# Fitting an antibody to a DUF1508 protein

The surface this antibody covers takes in one face of a helix, the neighbouring strands and the C-terminal tail of a small DUF1508 domain-containing protein from Rhodospirillales. The binder is an Fv, a pair of heavy and light variable domains. Every structure and binding outcome here is a computational prediction, and none comes from an experiment.

Target sequence: MGVHDIMITEPHPCRRGFFRRIYARIQTSHTGDYWIWRQIDETGQPLTDAERSFESEDAALSDAVRSLNGQAVAI

Starting Fv: VH: EVQLVQSGAEVKKPGASVKVSCKASGYYFAVYITHWVRQAPGQGLEWIGGILALLDNKVYRRKFQGRVTMTADTSTSTVYMELSSLRSEDTAVYYCARLPSFRSGNVWGQGTLVTVSS VL: DVQVTQSPSSLSASVGDRVTITCRSSQSLLLDGRKNYLSWYLHKPGKAPQLLIYEASNRASGVPDRFSGSGSGTDFTLTISSLQPEDFATYYCMQDFEYPYTFGQGTKVEIK

Structure prediction before any mutation:
Amino acid sequence: MGVHDIMITEPHPCRRGFFRRIYARIQTSHTGDYWIWRQIDETGQPLTDAERSFESEDAALSDAVRSLNGQAVAI
Amino acid sequence: EVQLVQSGAEVKKPGASVKVSCKASGYYFAVYITHWVRQAPGQGLEWIGGILALLDNKVYRRKFQGRVTMTADTSTSTVYMELSSLRSEDTAVYYCARLPSFRSGNVWGQGTLVTVSS
Amino acid sequence: DVQVTQSPSSLSASVGDRVTITCRSSQSLLLDGRKNYLSWYLHKPGKAPQLLIYEASNRASGVPDRFSGSGSGTDFTLTISSLQPEDFATYYCMQDFEYPYTFGQGTKVEIK
């Protein structure tokens, strides 16, 4: 099990047309023969369900970054 | 062990280009922003820009826009910074770095001295 | 751009002294009332910068507890409660609230 802080670019909640950069906390878990990921809050509580499985932790982290940045404009 | 290892010192003439490499090991670098920071002799630290290799997202400080290019090779876990049209004021130690996170300290490369002289 | 300004630019101190360095930002670094995007670094010639404090007040892993950070918004302080021989260095604050990331001009702490 791992915990990773990755950078996410998201729409600014108060400034239309602007983006902010925050760190999302990602928990990775090795379950049986595969890896999953989910986003967690500051207390370790899940913010998302694990929806997909991966062959490696790196693949899970890649999916997390792509999924969480998918709606954001690149910096 | 988590580390960033940079290429060796360079001596260049004004007008030339330099390309510094930064090889990551011990972590999956492509999901973190790799930043570049320099320090000229007698000066403070200056941020140059950064790259998120997985998405090929880049940001450069305005004064370097048009002269700096950051690239990455995921297969070798290596980030590159190329600075063109070199001037004597570009003489500095150049660092690559992964900036802070909650669970780990930051990681800095050892620095690369680039000297620009006639 | 966000500017951060340190004070003092240099100081002389003895082993055992309490040292205080301030950093002032041209705009608030507090995001959503929760996180301050301000860090402190130690830098010695010939070595890479070393992170001491992140998010204004959190000590990085392995950093001795004589180092503490405080402040919020625009005014921040690094305190060394009892200066040790290895603490003679240049200290930088850095903001990562928005691009371009910017460093303070540095504070050189010298042996008296």

Binder residues carry H: for heavy or L: for light, and unprefixed residues belong to the target. Numbering runs sequentially along each chain, without an antibody scheme. Each step starts from the best design so far and is compared with it.

## Step 1: H:Y28S and L:K35Y

H:Y28 rests against helix residues D58 and L61 and hydrogen-bonds to S62, while L:K35 forms a salt bridge with E42. Substituting both gives a poorer predicted binder.

Serine only hydrogen-bonds to D58, and the new tyrosine just grazes E42. Lost packing, lost charge pairing or both could be responsible.

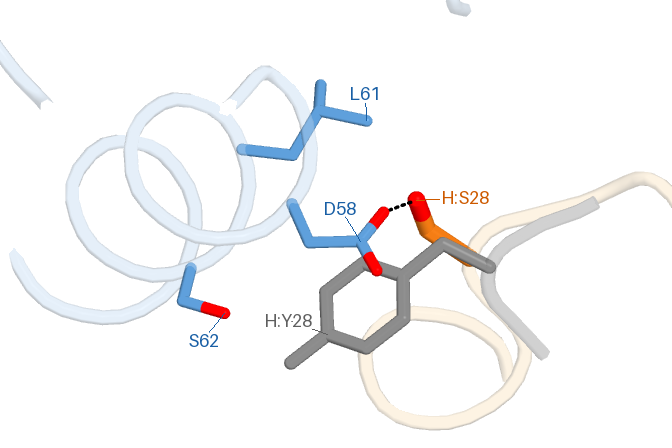
H:Y28S beside D58, L61 and S62, with the old side chain gray, the new one orange and target residues blue. The close-ups each come from a single predicted structure, whose polar contacts are dashed; the text counts only contacts that most of the models share.

## Step 2: H:L55V and H:F102L

H:L55 touches V65 and N69, and H:F102 lies against D5 and R25. This variant scores below the starting design.

It cannot be placed reliably on the target, so its contacts are unknown. The smaller side chains may fill the interface less well.

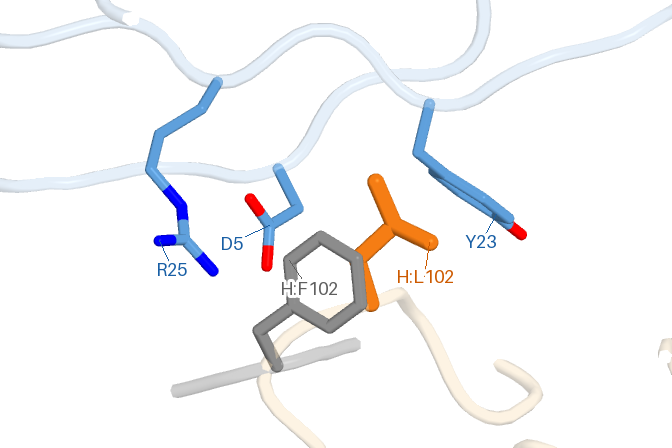
H:F102L overlaid on the earlier pose, near D5, Y23 and R25.

## Step 3: H:V31L, H:I33S and H:L54E

H:V31 meets L61 and V65, H:I33 meets M7, and H:L54 spans S62, V65 and R66. The modelled interaction gets much weaker.

No dependable binding geometry emerges. Putting a charge against nonpolar V65 is one plausible cost, though the other substitutions may also matter.

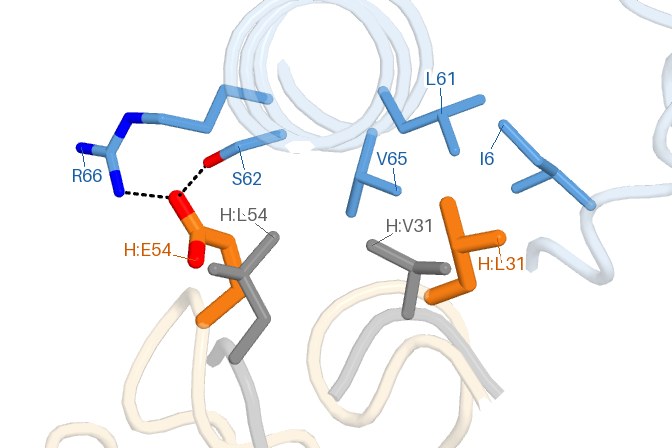
H:L54E and H:V31L with I6, L61, S62, V65 and R66.

## Step 4: H:L52N and H:L54D

H:L52 has no consistent target partner, whereas H:L54 sits on the helix. Making both polar is expected to hurt badly, and the starting design stays.

The geometry is again uncertain. Both acids tried at H:54 accompany large losses, suggesting that nearby R66 cannot compensate for removing leucine's hydrophobic surface.

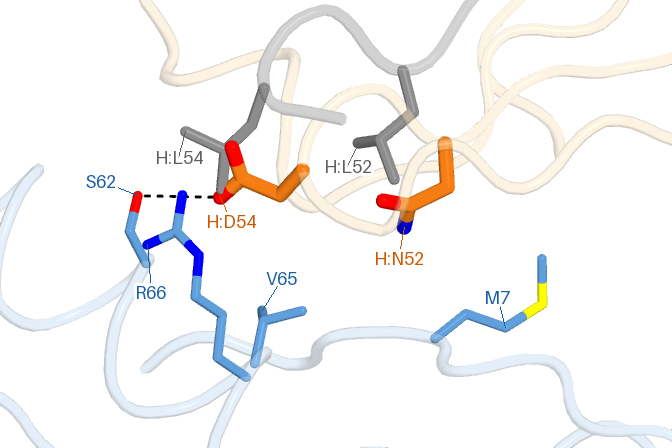
H:L54D and H:L52N with M7, S62, V65 and R66.

## Step 5: H:Y28H, H:L52W and H:S101M

H:Y28 contacts D58, L61 and S62, H:L52 lacks a steady partner, and H:S101 brushes D5. The modelled interface improves, and all three substitutions carry forward.

Histidine keeps tyrosine's contacts and adds a hydrogen bond to the D58 backbone. Tryptophan reaches M7, V65, V73 and I75, and methionine meets R21. Elsewhere, H:I33 gains I75 and the L:F97 backbone bonds to R21. A broad ring joining strand, helix and tail is an attractive explanation, but its contribution is not isolated.

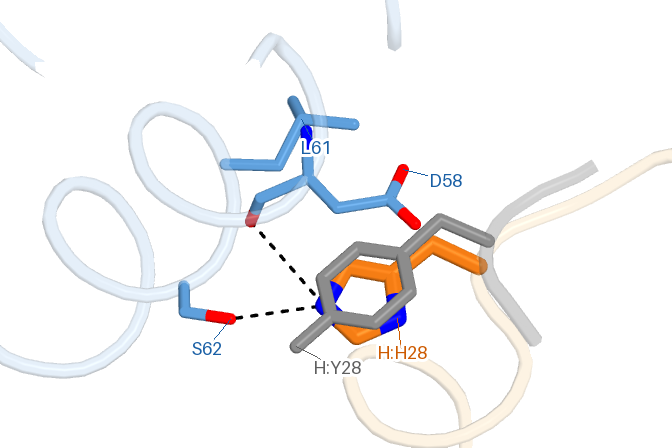
H:Y28H beside D58, L61 and S62.

## Step 6: H:H28K, H:V59S and L:E55F

H:H28 hydrogen-bonds to D58 and S62, H:V59 touches I75, and L:E55 makes no lasting contact. The result scores below the best design so far.

Lysine only leans on D58, serine still touches I75, and phenylalanine finds Y23, while H:I33 loses I75. The missing hydrogen bonds and tail packing may outweigh the new aromatic contact.

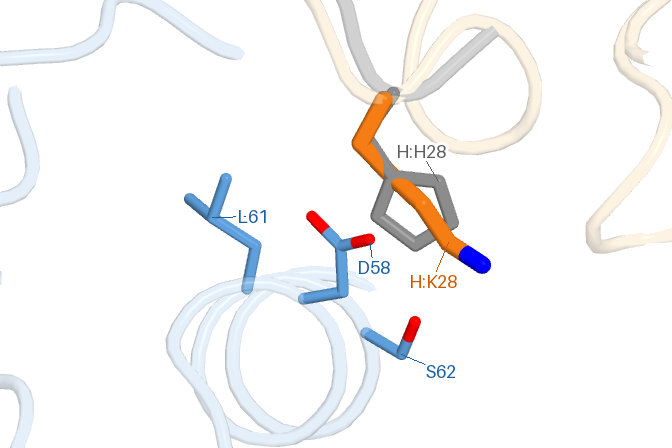
H:H28K with D58, L61 and S62.

## Step 7: H:H28D and L:Y99F

H:H28 holds the helix, while L:Y99 lies against I75 and hydrogen-bonds to its backbone. With these substitutions, the modelled interaction weakens.

The binder shifts. Aspartate touches S62 and pairs with R66, phenylalanine moves to F19, and H:V31 trades L61 for S62 and R66. Repulsion from D58 or removal of tyrosine's hydroxyl could drive the move.

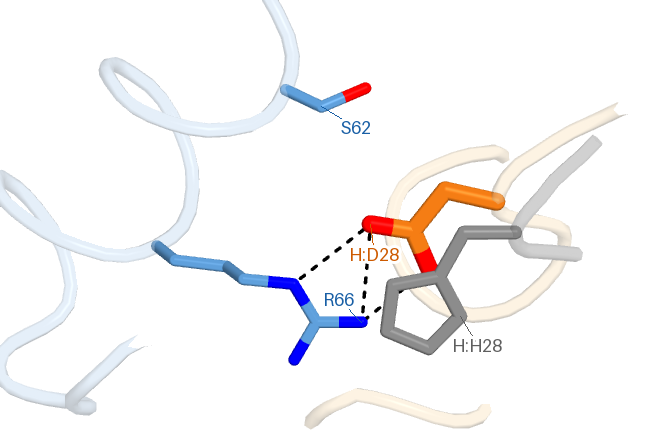
H:H28D near S62 and R66, with the old binder overlaid on the new pose.

## Step 8: H:G50M, H:N57W and H:R103Y

H:G50 grazes I75, and H:N57 touches I75 and bonds to the V73 backbone. H:R103 forms a salt bridge with D5 but lies near positively charged R25. The combination is a poorer predicted binder.

Methionine finds no stable partner, tryptophan meets T9, and tyrosine packs and hydrogen-bonds with R25. Despite gains elsewhere, H:I33, H:V59 and L:Y99 all lose their I75 packing, which may explain the decline along with the missing D5 bridge.

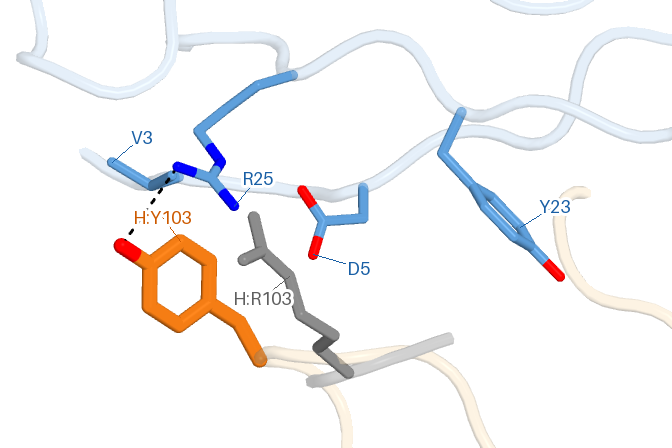
H:R103Y among V3, D5, Y23 and R25.

## Step 9: H:H28R and L:D32W

H:H28 bonds to D58 and S62, and L:D32 pairs with R20. The modelled interface deteriorates sharply.

No trustworthy placement remains to inspect. Bulkier residues may disrupt polar contacts at two separate parts of the site.

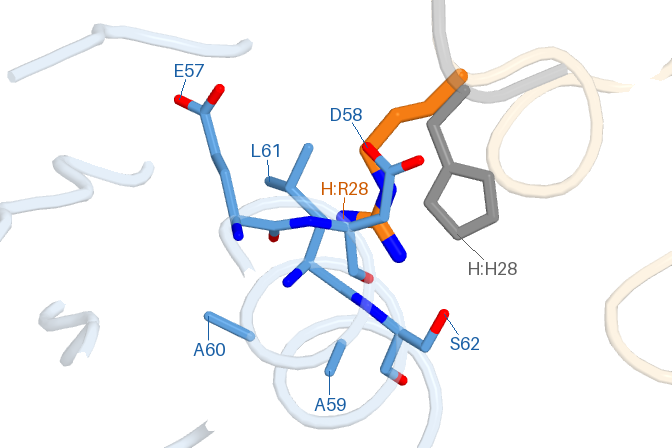
H:H28R overlaid on the earlier pose, beside E57 through S62.

## Step 10: H:N57K and H:P100Q

H:N57 contacts I75 and the V73 backbone, while H:P100 has no regular partner. This pair scores above the best design so far and is kept.

Lysine retains I75 but gives up the V73 bond. Glutamine bonds to the D5 backbone and rests on Y23, plausibly benefiting from a hydrogen-bond donor that proline lacks. L:E98 also pairs with R15, H:L55 touches V65, and H:R103 no longer sits close to R25's like charge.

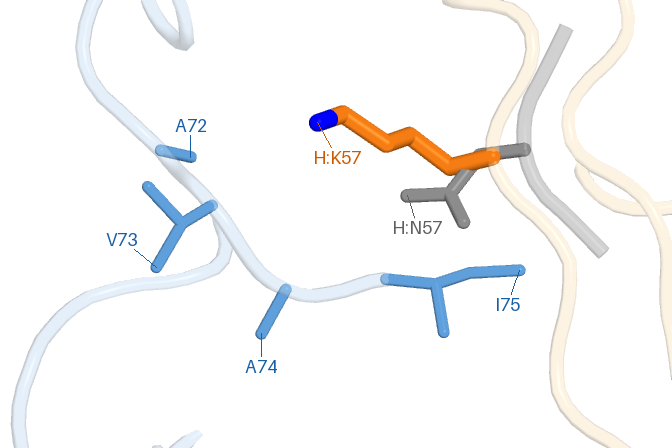
H:N57K beside A72, V73, A74 and I75.

## Step 11: H:G50D and L:E98R

H:G50 scarcely reaches I75, and L:E98 forms a salt bridge with R15. The variant is a far poorer predicted binder.

Arginine touches F18 but puts positive charge beside R15. Aspartate makes no consistent contact, and H:I33, H:W52 and H:K57 all lose I75. Charge repulsion and a loosened tail are both likely costs.

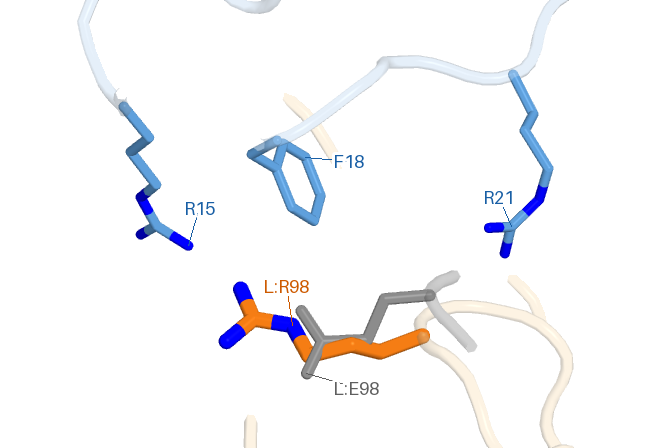
L:E98R with R15, F18 and R21.

## Step 12: H:H28N, H:W52L and H:L54D

H:H28 and H:L54 contact the helix, while H:W52 covers M7, V65, N69 and I75. Replacing all three makes the modelled interaction much weaker.

The new contacts cannot be assigned with confidence. The result fits the earlier trouble with acids at H:54, although losing tryptophan or histidine could contribute.

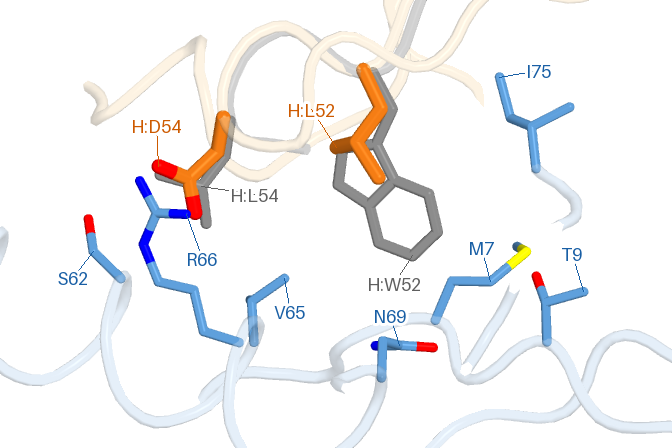
H:W52L and H:L54D overlaid on the earlier pose, near M7, V65, R66 and I75.

## Step 13: H:H28Y, H:K57N and H:Q100P

These substitutions restore three starting residues. Beforehand, H:H28 bonds to D58 and S62, H:K57 touches I75, and H:Q100 engages D5 and Y23. The reversal is expected to hurt.

Tyrosine still contacts the helix and asparagine still meets I75, but proline has no steady partner. The backbone bonds to D58 and D5 disappear and H:R103 approaches R25 again, any of which could be costly.

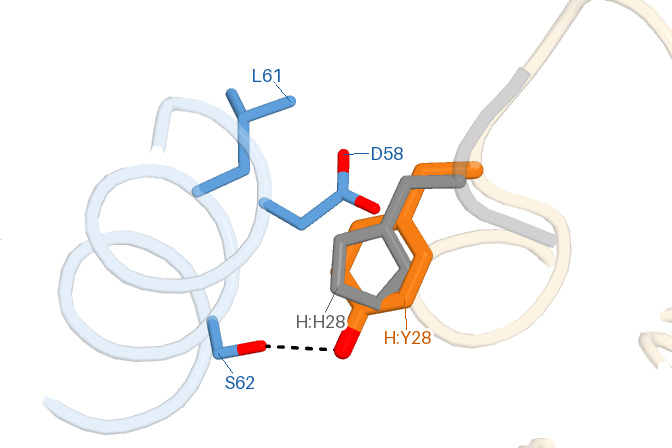
H:H28Y beside D58, L61 and S62.

## Step 14: H:Y32F and H:K58R

H:Y32 rests on I6, and H:K58 only skims I75. This conservative pair scores below the best design so far.

Phenylalanine makes marginal contact with D5 and I6, and arginine remains peripheral. Reduced I6 packing may matter, but the contacts explain little.

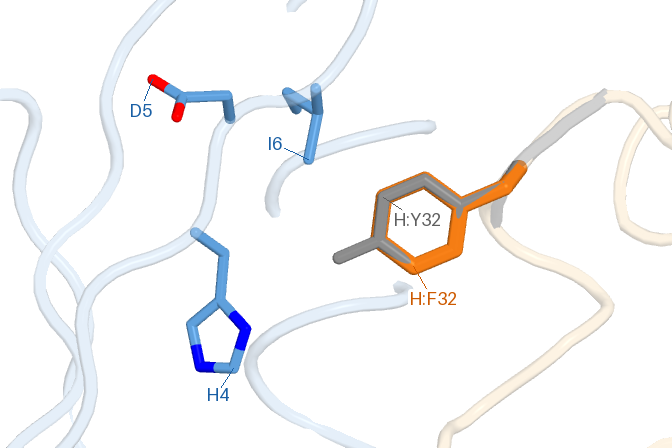
H:Y32F near the target's H4, D5 and I6.

## Step 15: H:F102I and L:F97L

H:F102 lies against D5 and Y23, while L:F97 hydrogen-bonds to R21 through its backbone. The variant is a far better predicted binder, and both substitutions carry forward.

Isoleucine keeps the same partners, and leucine keeps the R21 bond while adding F18. L:L31 also reaches F18 and L:D32 engages the target's H12, although the L:E98 bridge to R15 goes. A closer fit against this target loop may explain the gain, but neither substitution is tested alone.

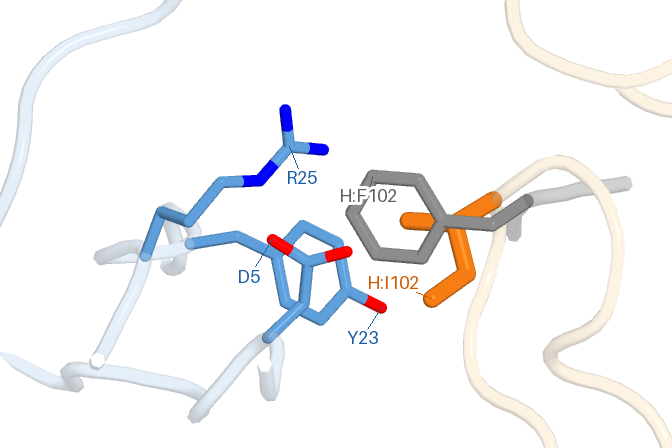
H:F102I with D5, Y23 and R25.

## Step 16: H:I33F and L:D96Y

H:I33 touches I75, and the L:D96 backbone bonds to R21. With aromatics at both positions, the modelled interface deteriorates.

Phenylalanine contacts M7 instead, H:W52 also loses I75, and tyrosine hardly reaches R21. The larger rings may disturb an already close fit.

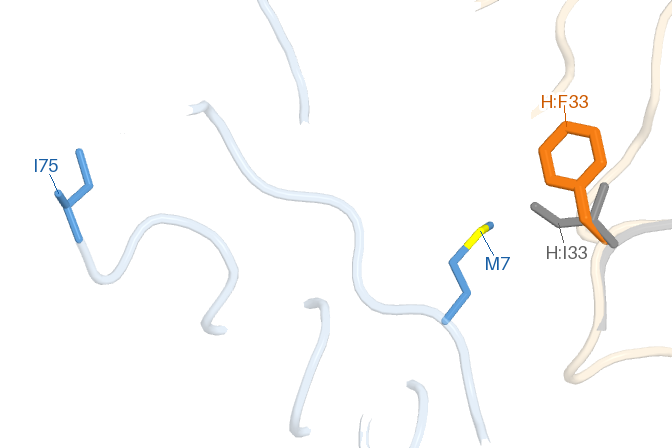
H:I33F with M7 and I75.

## The final design

The best design overall comes from step 15 and scores far above the start, with a confidently predicted interface. It carries H:Y28H, H:L52W, H:N57K, H:P100Q, H:S101M, H:F102I and L:F97L.

Final Fv: VH: EVQLVQSGAEVKKPGASVKVSCKASGYHFAVYITHWVRQAPGQGLEWIGGIWALLDKKVYRRKFQGRVTMTADTSTSTVYMELSSLRSEDTAVYYCARLQMIRSGNVWGQGTLVTVSS VL: DVQVTQSPSSLSASVGDRVTITCRSSQSLLLDGRKNYLSWYLHKPGKAPQLLIYEASNRASGVPDRFSGSGSGTDFTLTISSLQPEDFATYYCMQDLEYPYTFGQGTKVEIK

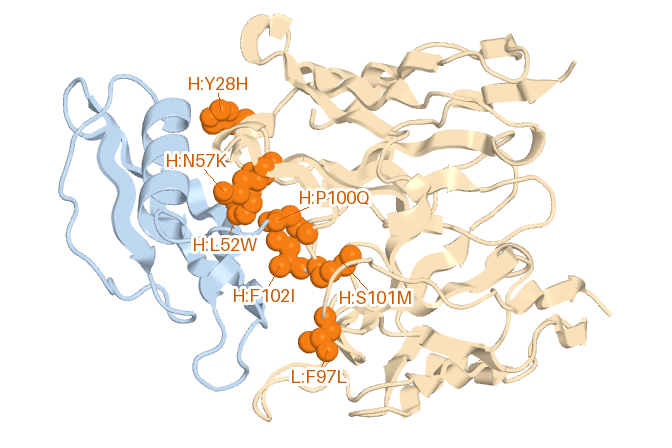
The final complex, with the target pale blue, the binder pale orange and side chains that differ from the start as orange spheres.

## What this target wants

Every step changes several residues, so individual preferences remain inferences. The predictions favor hydrophobic cover over M7, V65 and I75: tryptophan at H:52, leucines at H:54 and H:55, and compact aliphatic residues at H:31, H:33 and H:59. H:K57 and L:Y99 add to the packing around I75.

Around that patch, they favor hydrogen-bonding side chains that reach the target's backbone, with histidine at H:28 for D58 and glutamine at H:100 for D5. Isoleucine at H:102 against Y23 and leucine at L:97 against F18 are favored together, alongside aspartate at L:32 to pair with R20.

The predictions argue against acids at H:54, charged replacements at H:28, positive charge facing R15, and substitutions at H:33 or H:50 that risk loosening the hold on I75.